# An antibody Fv against bacterial acylphosphatase

Target, bacterial acylphosphatase: MRARKFWVSGQVQGVGYRYFAVRVARELGLKGWVRNLSDGRVEAYAAGPARLLEDFEARLRQGPPAGEVRGVEVEDSSHDGRIEGFDIR

Starting Fv, numbered sequentially along each chain: VH: QVQLVQSGAEVKKPGSSVKVSCKASGYTFTDAFDHWVRQAPGQGLEWMGIIDPKGGAPYYNQRFKGRVTITADESTSTAYMELSSLRSEDTAVYYCARPEEGTQYILYWGQGTLVTVSS VL: DIVMTQTPLSLSVTPGQPASISCRSSQSLQDFNGDNWLHWYLQKPGQSPQLLIYKASNRASGVPDRFSGSGSGTDFTLKISRVEAEDVGVYYCMQNLKEPATFGQGTKLEIK

Co-folded model of the target and the binder:
């Protein structure tokens, strides 16, 4: 069980990115959240097996059809066991 | 307490459009996705689409894509569903629905809006 | 699209007796973490649907403990241990693992 944070840059707000992230995380069984940042990026936190976190990152780099992802920055994070779903913030 | 209040019943002619509103109160509008579900008389439930009220870009059930437009207005805490090129088989009760904060399964439903399409 | 098949489509139950409703999906509703994205709703006559069970086996707040859900993967069951008059209505299973979200055809429960 690992946890990571992701910061997605590009044309990623207003394009359905939060819903896209929630859908991908649900398919992968990841726990966490996704939110829009005031600087135009999308931030996500996800916890799960390292292999599935890598799959999640790959899907974040792809993004939804309406978006244009310029890059994804990733950092290891502490695991928050209190988070039971994957939701928006 | 969370409430979803929809606009009133409408009678429409084939080929026209209808726009149903859904005003949310009792929690932060942008903290949950808005779903739309319809139910034809005597039939089951059919999911139409979803919108992130902060993100703008909706996702549609493919069977409605091209005829359905879902939008949201943060300033009034109101979501909208518009169905164009109406046919008699679009006669149905249209529901908006929202999950509880922190979940992704629908908990709160509007009262439903009957749209009748007849010539 | 994931097809949801409910059986039976109609059942008539003597008050105080148990009832059981089956829902089968055309694809697994289980995510890689083991959670099942299958939910049960009751639509009482003239009302909007109301949530009974989420993620296969969790009762929603305020739902009596005579309702229980079980199953995983493609086969799910809703059970009512002792049917009461207020349980009359149409029961739907619903999946939201994959778009579009889909509902079963419904099971009408009546009191005889």
């Amino acid at each position: 069980m690992r946890a990571r944070k992701f910061w997605v840059s590009g044309q990623v707000q207003g394009v359905g990115y939060r819903y896209f992230a929630v859908r991908v995380a649900r398919e992968l069984g990841l726990k966490g959240w996704v939110r829009n940042l005031s600087d135009g990026r999308v931030e996500a936190y996800a916890a799960g097996p390292a292999r599935l976190l890598e799959d999640f990152e790959a899907r974040l780099r792809q993004g939804p059809p309406a978006g244009e992802v310029r890059g994804v920055e990733v950092e290891d994070s502490s695991h928050d066991g209190r988070i039971e779903g994957f939701d928006i913030r | 307490q969370v409430q979803l209040v929809q606009s009133g019943a409408e009678v429409k002619k084939p080929g026209s459009s209808v726009k149903v509103s859904c005003k949310a109160s009792g929690y932060t509008f942008t903290d949950a996705f808005d779903h739309w579900v319809r139910q034809a008389p005597g039939q089951g439930l059919e999911w139409m689409g979803i919108i992130d009220p902060k993100g703008g870009a909706p996702y549609y059930n493919q069977r409605f894509k091209g005829r359905v437009t879902i939008t949201a207005d943060e300033s009034t805490s109101t979501a909208y569903m518009e169905l164009s090129s109406l046919r008699s088989e679009d006669t149905a009760v249209y529901y908006c629905a929202r999950p509880e904060e922190g979940t992704q399964y629908i908990l709160y439903w509007g009262q439903g809006t009957l749209v009748t399409v007849s010539s | 699209d994931i097809v949801m098949t409910q059986t039976p489509l109609s059942l008539s139950v003597t008050p105080g007796q148990p009832a059981s409703i089956s829902c089968r999906s055309s694809q697994s509703l289980q995510d890689f973490n083991g959670d099942n994205w299958l939910h049960w709703y009751l639509q009482k006559p003239g009302q909007s649907p109301q949530l009974l069970i989420y993620k296969a086996s969790n009762r929603a707040s305020g739902v009596p403990d005579r309702f229980s859900g079980s199953g995983s993967g493609t086969d799910f069951t809703l059970k009512i241990s002792r049917v009461e008059a207020e349980d009359v209505g149409v029961y739907y299973c619903m999946q939201n693992l994959k778009e579009p979200a889909t509902f079963g055809q419904g099971t009408k429960l009546e009191i005889k």

All structures and outcomes here were computed, with no affinity measurements behind them.

## The CDR3 loops and their neighbors

In step 1, light N96Q had an essentially neutral predicted effect. Both residues made a backbone hydrogen bond to target R26, which suggested that side-chain length mattered little. Heavy Q104 gained hydrogen bonds to target R26 and the F86 backbone, while light L97 lost contact with R26. The starting Fv remained the template, the best design so far and the basis for further edits.

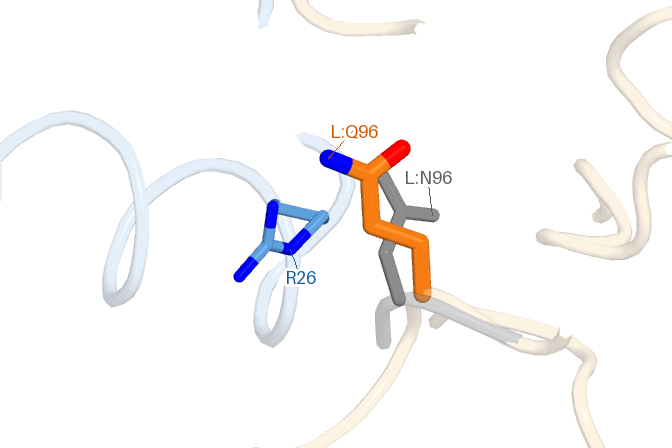
Light N96Q beside target R26, with the old side chain gray, the new one orange and the target blue. Each close-up shows one of several predicted models, with close polar atoms joined by dashes; the description keeps to bonds found in a majority of the models.

Step 2, heavy F33L/G102V, was strongly disfavored by the calculation. Heavy F33 had rested against target Y19, V22 and I88, whereas heavy G102 only grazed D87. The variant could not be placed reliably on the target. Leucine may have filled the hydrophobic patch less well than the ring, although the paired edits left the cause open.

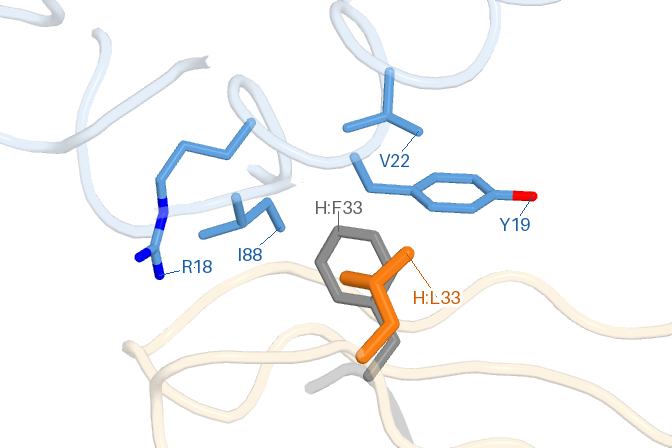
Heavy F33L with target R18, Y19, V22 and I88.

## Heavy CDR2 and light CDR1

Step 3 combined heavy G55T/light N33D, and the predicted effect was strongly negative. Heavy G55 had shared a backbone hydrogen bond with target V15, and light N33 had lain against G29. No dependable binding geometry emerged. Either a branched side chain in the heavy loop or a new charge in the light loop could have been responsible.

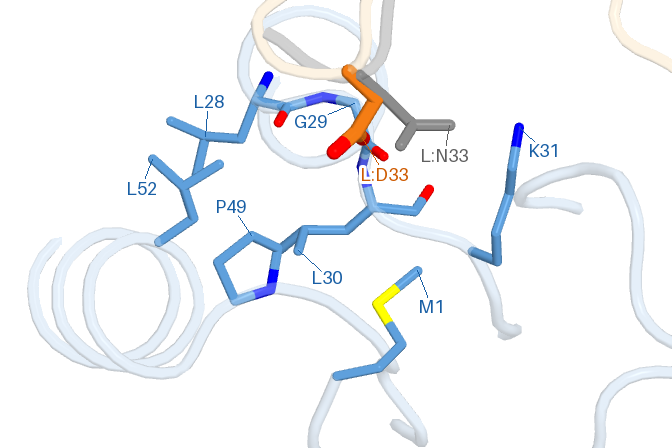
Light N33D superposed on the template's pose, near target L28, G29, K31 and P49.

The calculation compared heavy K54E/light F32K with the template in step 4 and favored the pair. Heavy K54 had placed a positive charge against target R18; glutamate kept the contact and added a salt bridge to R18 and a hydrogen bond to N36. Light K32 still touched target L28 but lacked the phenylalanine's contact with L52. Better charge pairing was a plausible explanation, though neither edit was tested alone. Both entered the template.

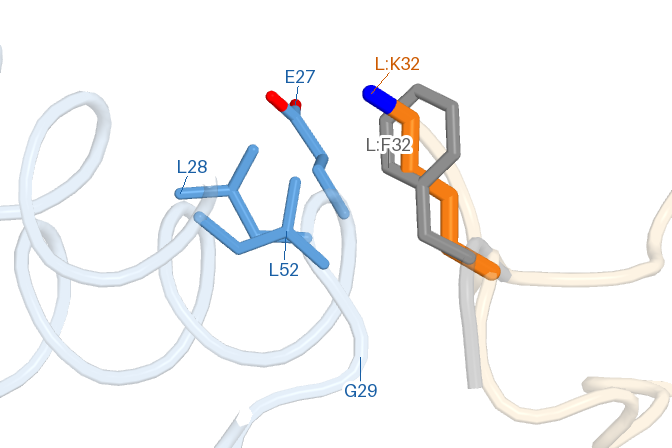
Light F32K beside target E27, L28, G29 and L52.

## The CDR3 loops along the target's helix and strand

For light E99L, step 5, the predicted effect was large and negative. The glutamate had lain against target Y19 and R23, hydrogen-bonding to the tyrosine and forming a salt bridge with the arginine. Leucine could supply neither polar interaction, which probably explained why no convincing complex was obtained.

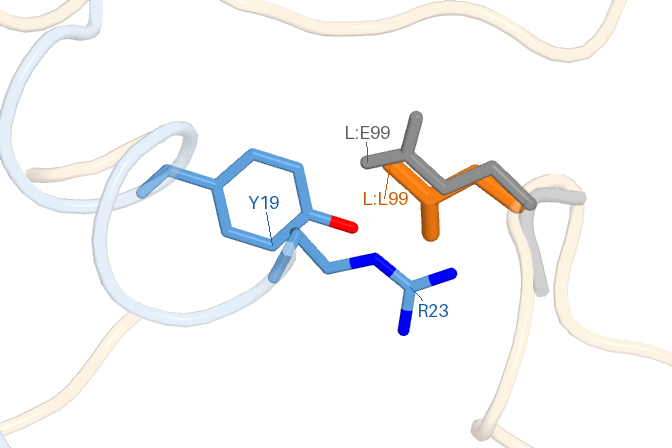
Light E99L overlaid on the template's pose, with target Y19 and R23.

Heavy Q104E, in step 6, was neither favored nor disfavored, and the template kept glutamine. Contact with target V22 persisted, while a hydrogen bond to D87 gave way to packing and a salt bridge with R26. One polar partner apparently compensated for the other.

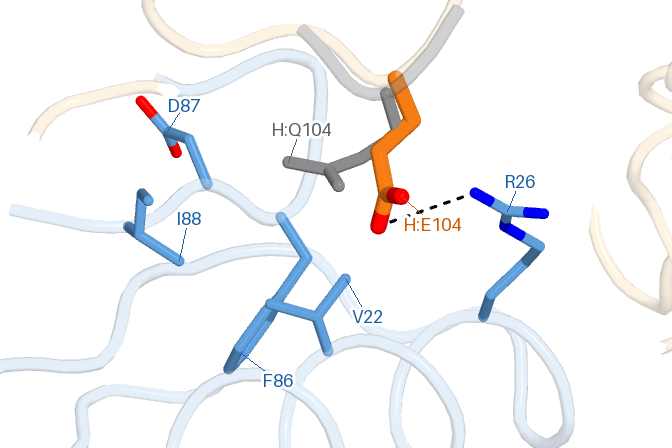
Heavy Q104E among target V22, R26, F86, D87 and I88.

Step 7, heavy T103M, had little predicted effect and was not carried forward. Threonine had made a backbone hydrogen bond to target D87, which methionine merely brushed, and heavy A57 lost contact with V15. These interactions seemed dispensable in this setting.

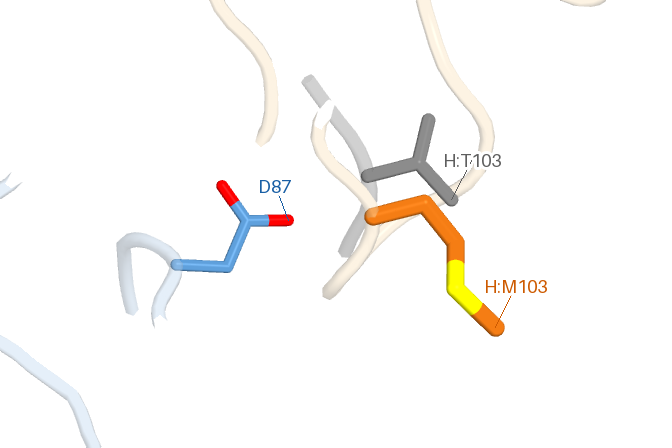
Heavy T103M next to target D87.

## Heavy CDR2 from target G14 to Y19

In step 8, heavy D52Y was heavily disfavored by the calculation. Aspartate had sat against target R18 in a salt bridge. Tyrosine removed the charge and added bulk, and the Fv's position on the target became uncertain.

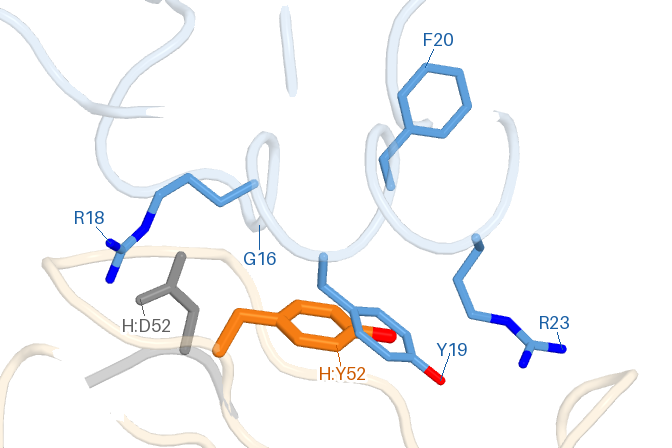
Heavy D52Y laid onto the template's pose, near target G16, R18 and Y19.

Step 9 tried heavy D52M, whose predicted effect was also strongly negative. Methionine likewise could not form the salt bridge to target R18 and gave no reliable placement. Since a flexible chain and a rigid ring both fared badly, the missing carboxylate was the simplest explanation, although both were also larger than aspartate.

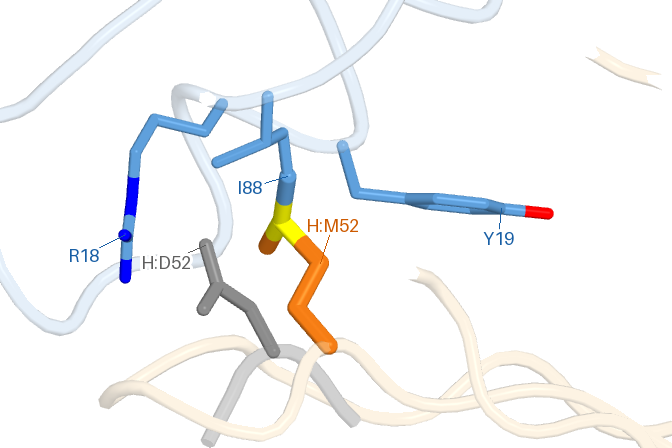
Heavy D52M with target R18, Y19 and I88.

With heavy I50F in step 10, the predicted effect was sharply negative. Isoleucine had fitted against target Y19, and the variant had no well-defined binding mode. Hydrophobic character was preserved, so the ring's size or shape was the likely problem.

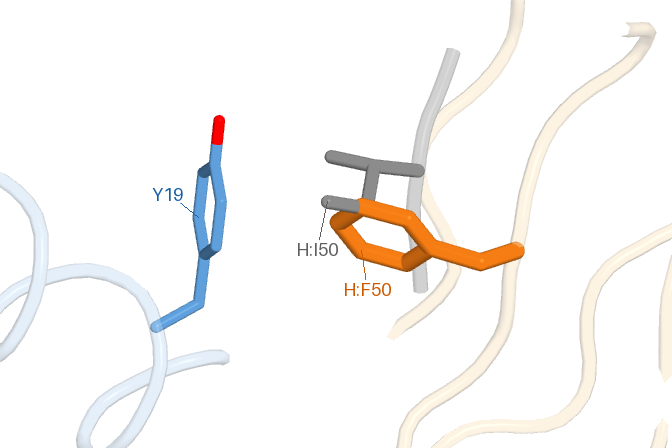
Heavy I50F beside target Y19.

Heavy G55D, step 11, was favored by the calculation and joined the template. In the preceding template, glycine had made a backbone-to-backbone hydrogen bond with target G16. Aspartate also bonded to the G16 backbone and added contact with G14, although heavy D52 lost its packing against R18. A short polar side chain appeared to suit this loop, where the target's glycines left the backbone accessible.

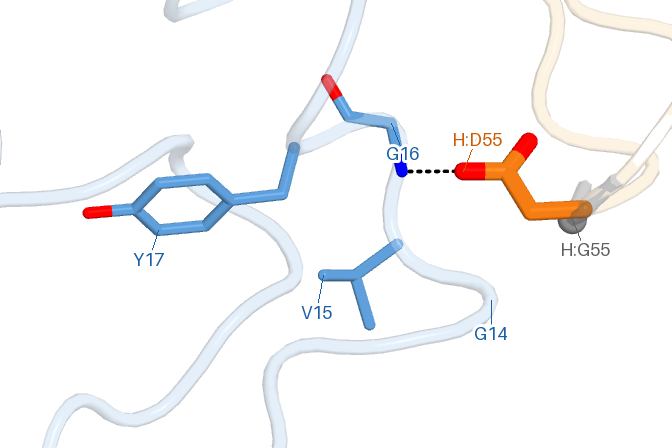
Heavy G55D along target G14, V15, G16 and Y17.

## The heavy chain around target V22

Step 12, heavy F33E/E54Q, had a strongly negative predicted effect. It put a charge where heavy F33 had met target Y19, V22 and I88, and neutralized the glutamate that had paired with R18. No trustworthy complex resulted. Burying a carboxylate and losing a salt bridge could each have been costly, and their shares could not be separated.

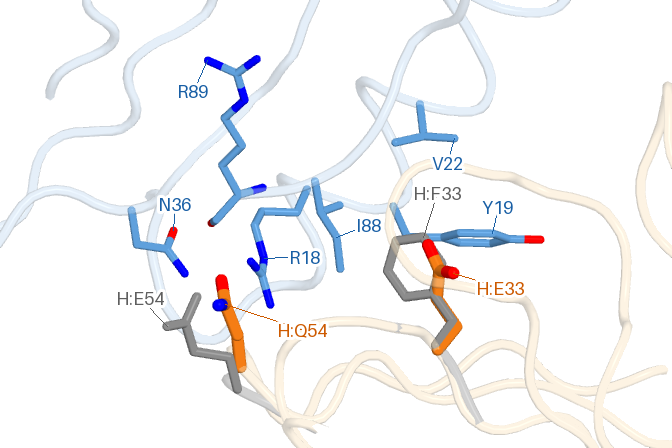
Heavy F33E/E54Q superposed on the template's pose, with target R18, Y19, V22, N36 and I88.

In step 13, heavy Q104L was disfavored by the calculation. Leucine retained contact with target V22, and heavy D52 regained packing against R18. However, heavy T103 lost its backbone hydrogen bond to D87, and light L97 its contact with R26. Given the neutral result for glutamate, the position seemed to prefer a polar tip near the target's charged residues.

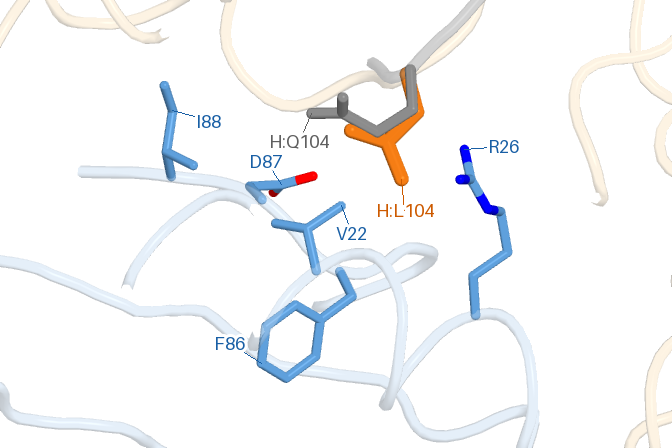
Heavy Q104L among target V22, R26, F86, D87 and I88.

The predicted effect of heavy F33Y, step 14, was strongly negative. Tyrosine met the same target residues as phenylalanine: Y19, V22 and I88. Elsewhere, heavy Q104 gained a hydrogen bond to the F86 backbone, heavy D55 lost its bond to G16, and light L97 lost contact with R26. These shifts did not readily explain so large a penalty; perhaps the hydroxyl was poorly accommodated in nonpolar surroundings.

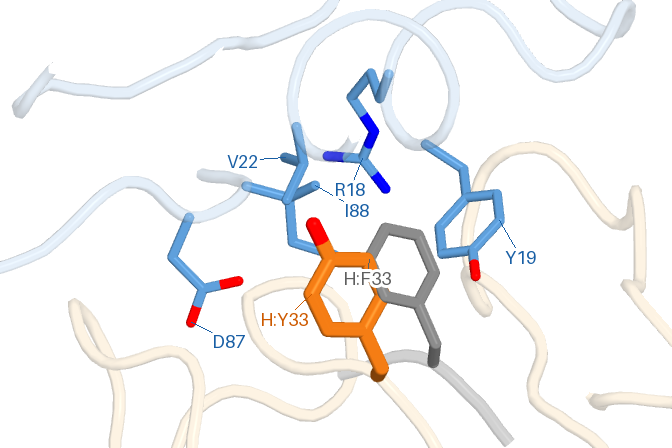
Heavy F33Y with target Y19, V22 and I88.

## Light CDR1 near target P49 and L52

Step 15 introduced light N33M, with a positive predicted effect. Asparagine had touched target G29, whereas methionine also reached P49 and L52. Light D31 and light L97 both gained contact with target E27. The longer, nonpolar side chain probably made better use of this hydrophobic patch, and the variant became the template.

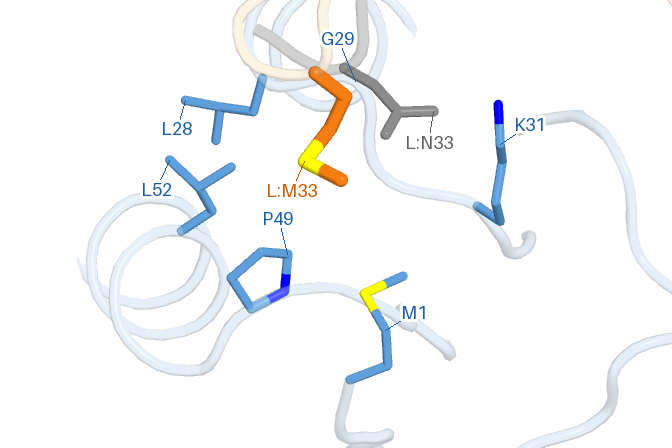
Light N33M near target L28, G29, P49 and L52.

## Around target Y19 and D87

Heavy F33I/light E99G, in step 16, was strongly disfavored by the calculation. The pair removed both the ring that met target Y19, V22 and I88 and the carboxylate that engaged Y19 and R23, leaving the binding geometry unresolved. Each position had been sensitive to a single edit, so either could have contributed.

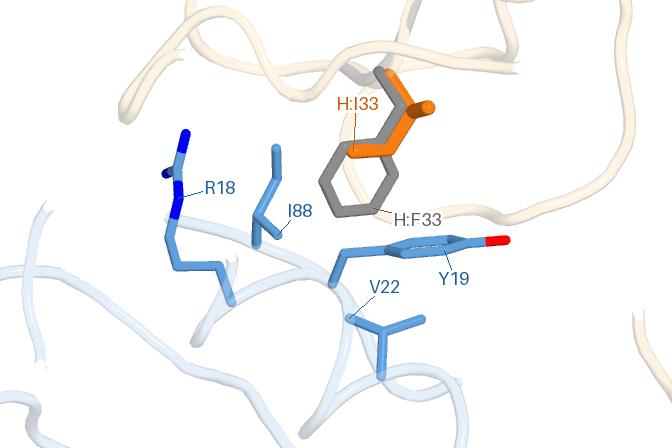
Heavy F33I overlaid on the template's pose, with target R18, Y19, V22 and I88.

For heavy G102L in step 17, the predicted effect was about neutral, and the template stood. A backbone hydrogen bond to target D87 was replaced by packing against it. Light N96 and light L97 gained backbone hydrogen bonds to target R23, while heavy Q104 lost its V22 contact and R26 hydrogen bond. This tolerance of leucine pointed toward heavy F33L as the main liability in step 2, although valine at heavy 102 was never tested alone.

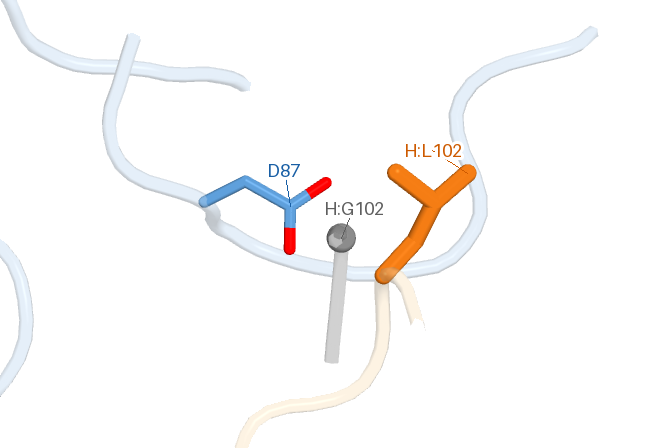
Heavy G102L beside target D87.

## The interface as a whole

The highest-ranked design carried heavy K54E/G55D and light F32K/N33M, and the calculation strongly favored it over the starting Fv.

Its sequence: VH: QVQLVQSGAEVKKPGSSVKVSCKASGYTFTDAFDHWVRQAPGQGLEWMGIIDPEDGAPYYNQRFKGRVTITADESTSTAYMELSSLRSEDTAVYYCARPEEGTQYILYWGQGTLVTVSS VL: DIVMTQTPLSLSVTPGQPASISCRSSQSLQDKMGDNWLHWYLQKPGQSPQLLIYKASNRASGVPDRFSGSGSGTDFTLKISRVEAEDVGVYYCMQNLKEPATFGQGTKLEIK

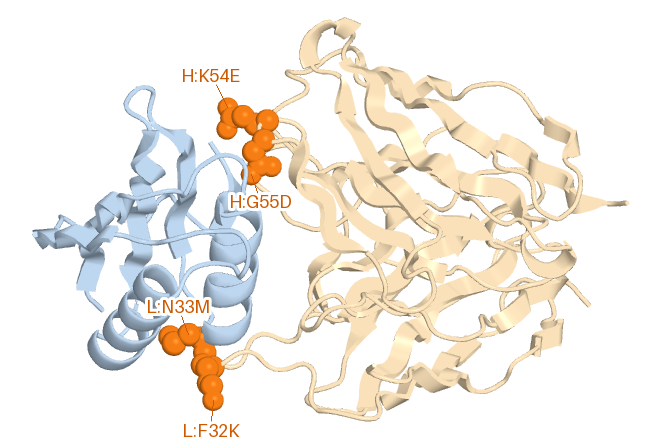
The whole final complex, with the target pale blue, the Fv pale orange and the side chains that differ from the start as orange spheres.

The predictions favored a closely fitted hydrophobic center, with heavy F33 against target Y19, V22 and I88, and heavy I50 against Y19. Around it they favored acidic partners for the target's arginines: heavy D52 for R18, light E99 for R23 and, on the evidence of paired edits only, heavy E54 for R18. Further predicted gains came from a short acid at heavy 55, by the target's G16 backbone, and a flexible nonpolar side chain at light 33, by P49 and L52.

Heavy 104 was best kept polar, as glutamine or glutamate, while light 96, heavy 102 and heavy 103 each tolerated the single edit tried. By these predictions, the edits to avoid were those that replaced the acids at heavy 52 or light 99 with uncharged residues, put a ring at heavy 50, or altered heavy F33, even by one hydroxyl group.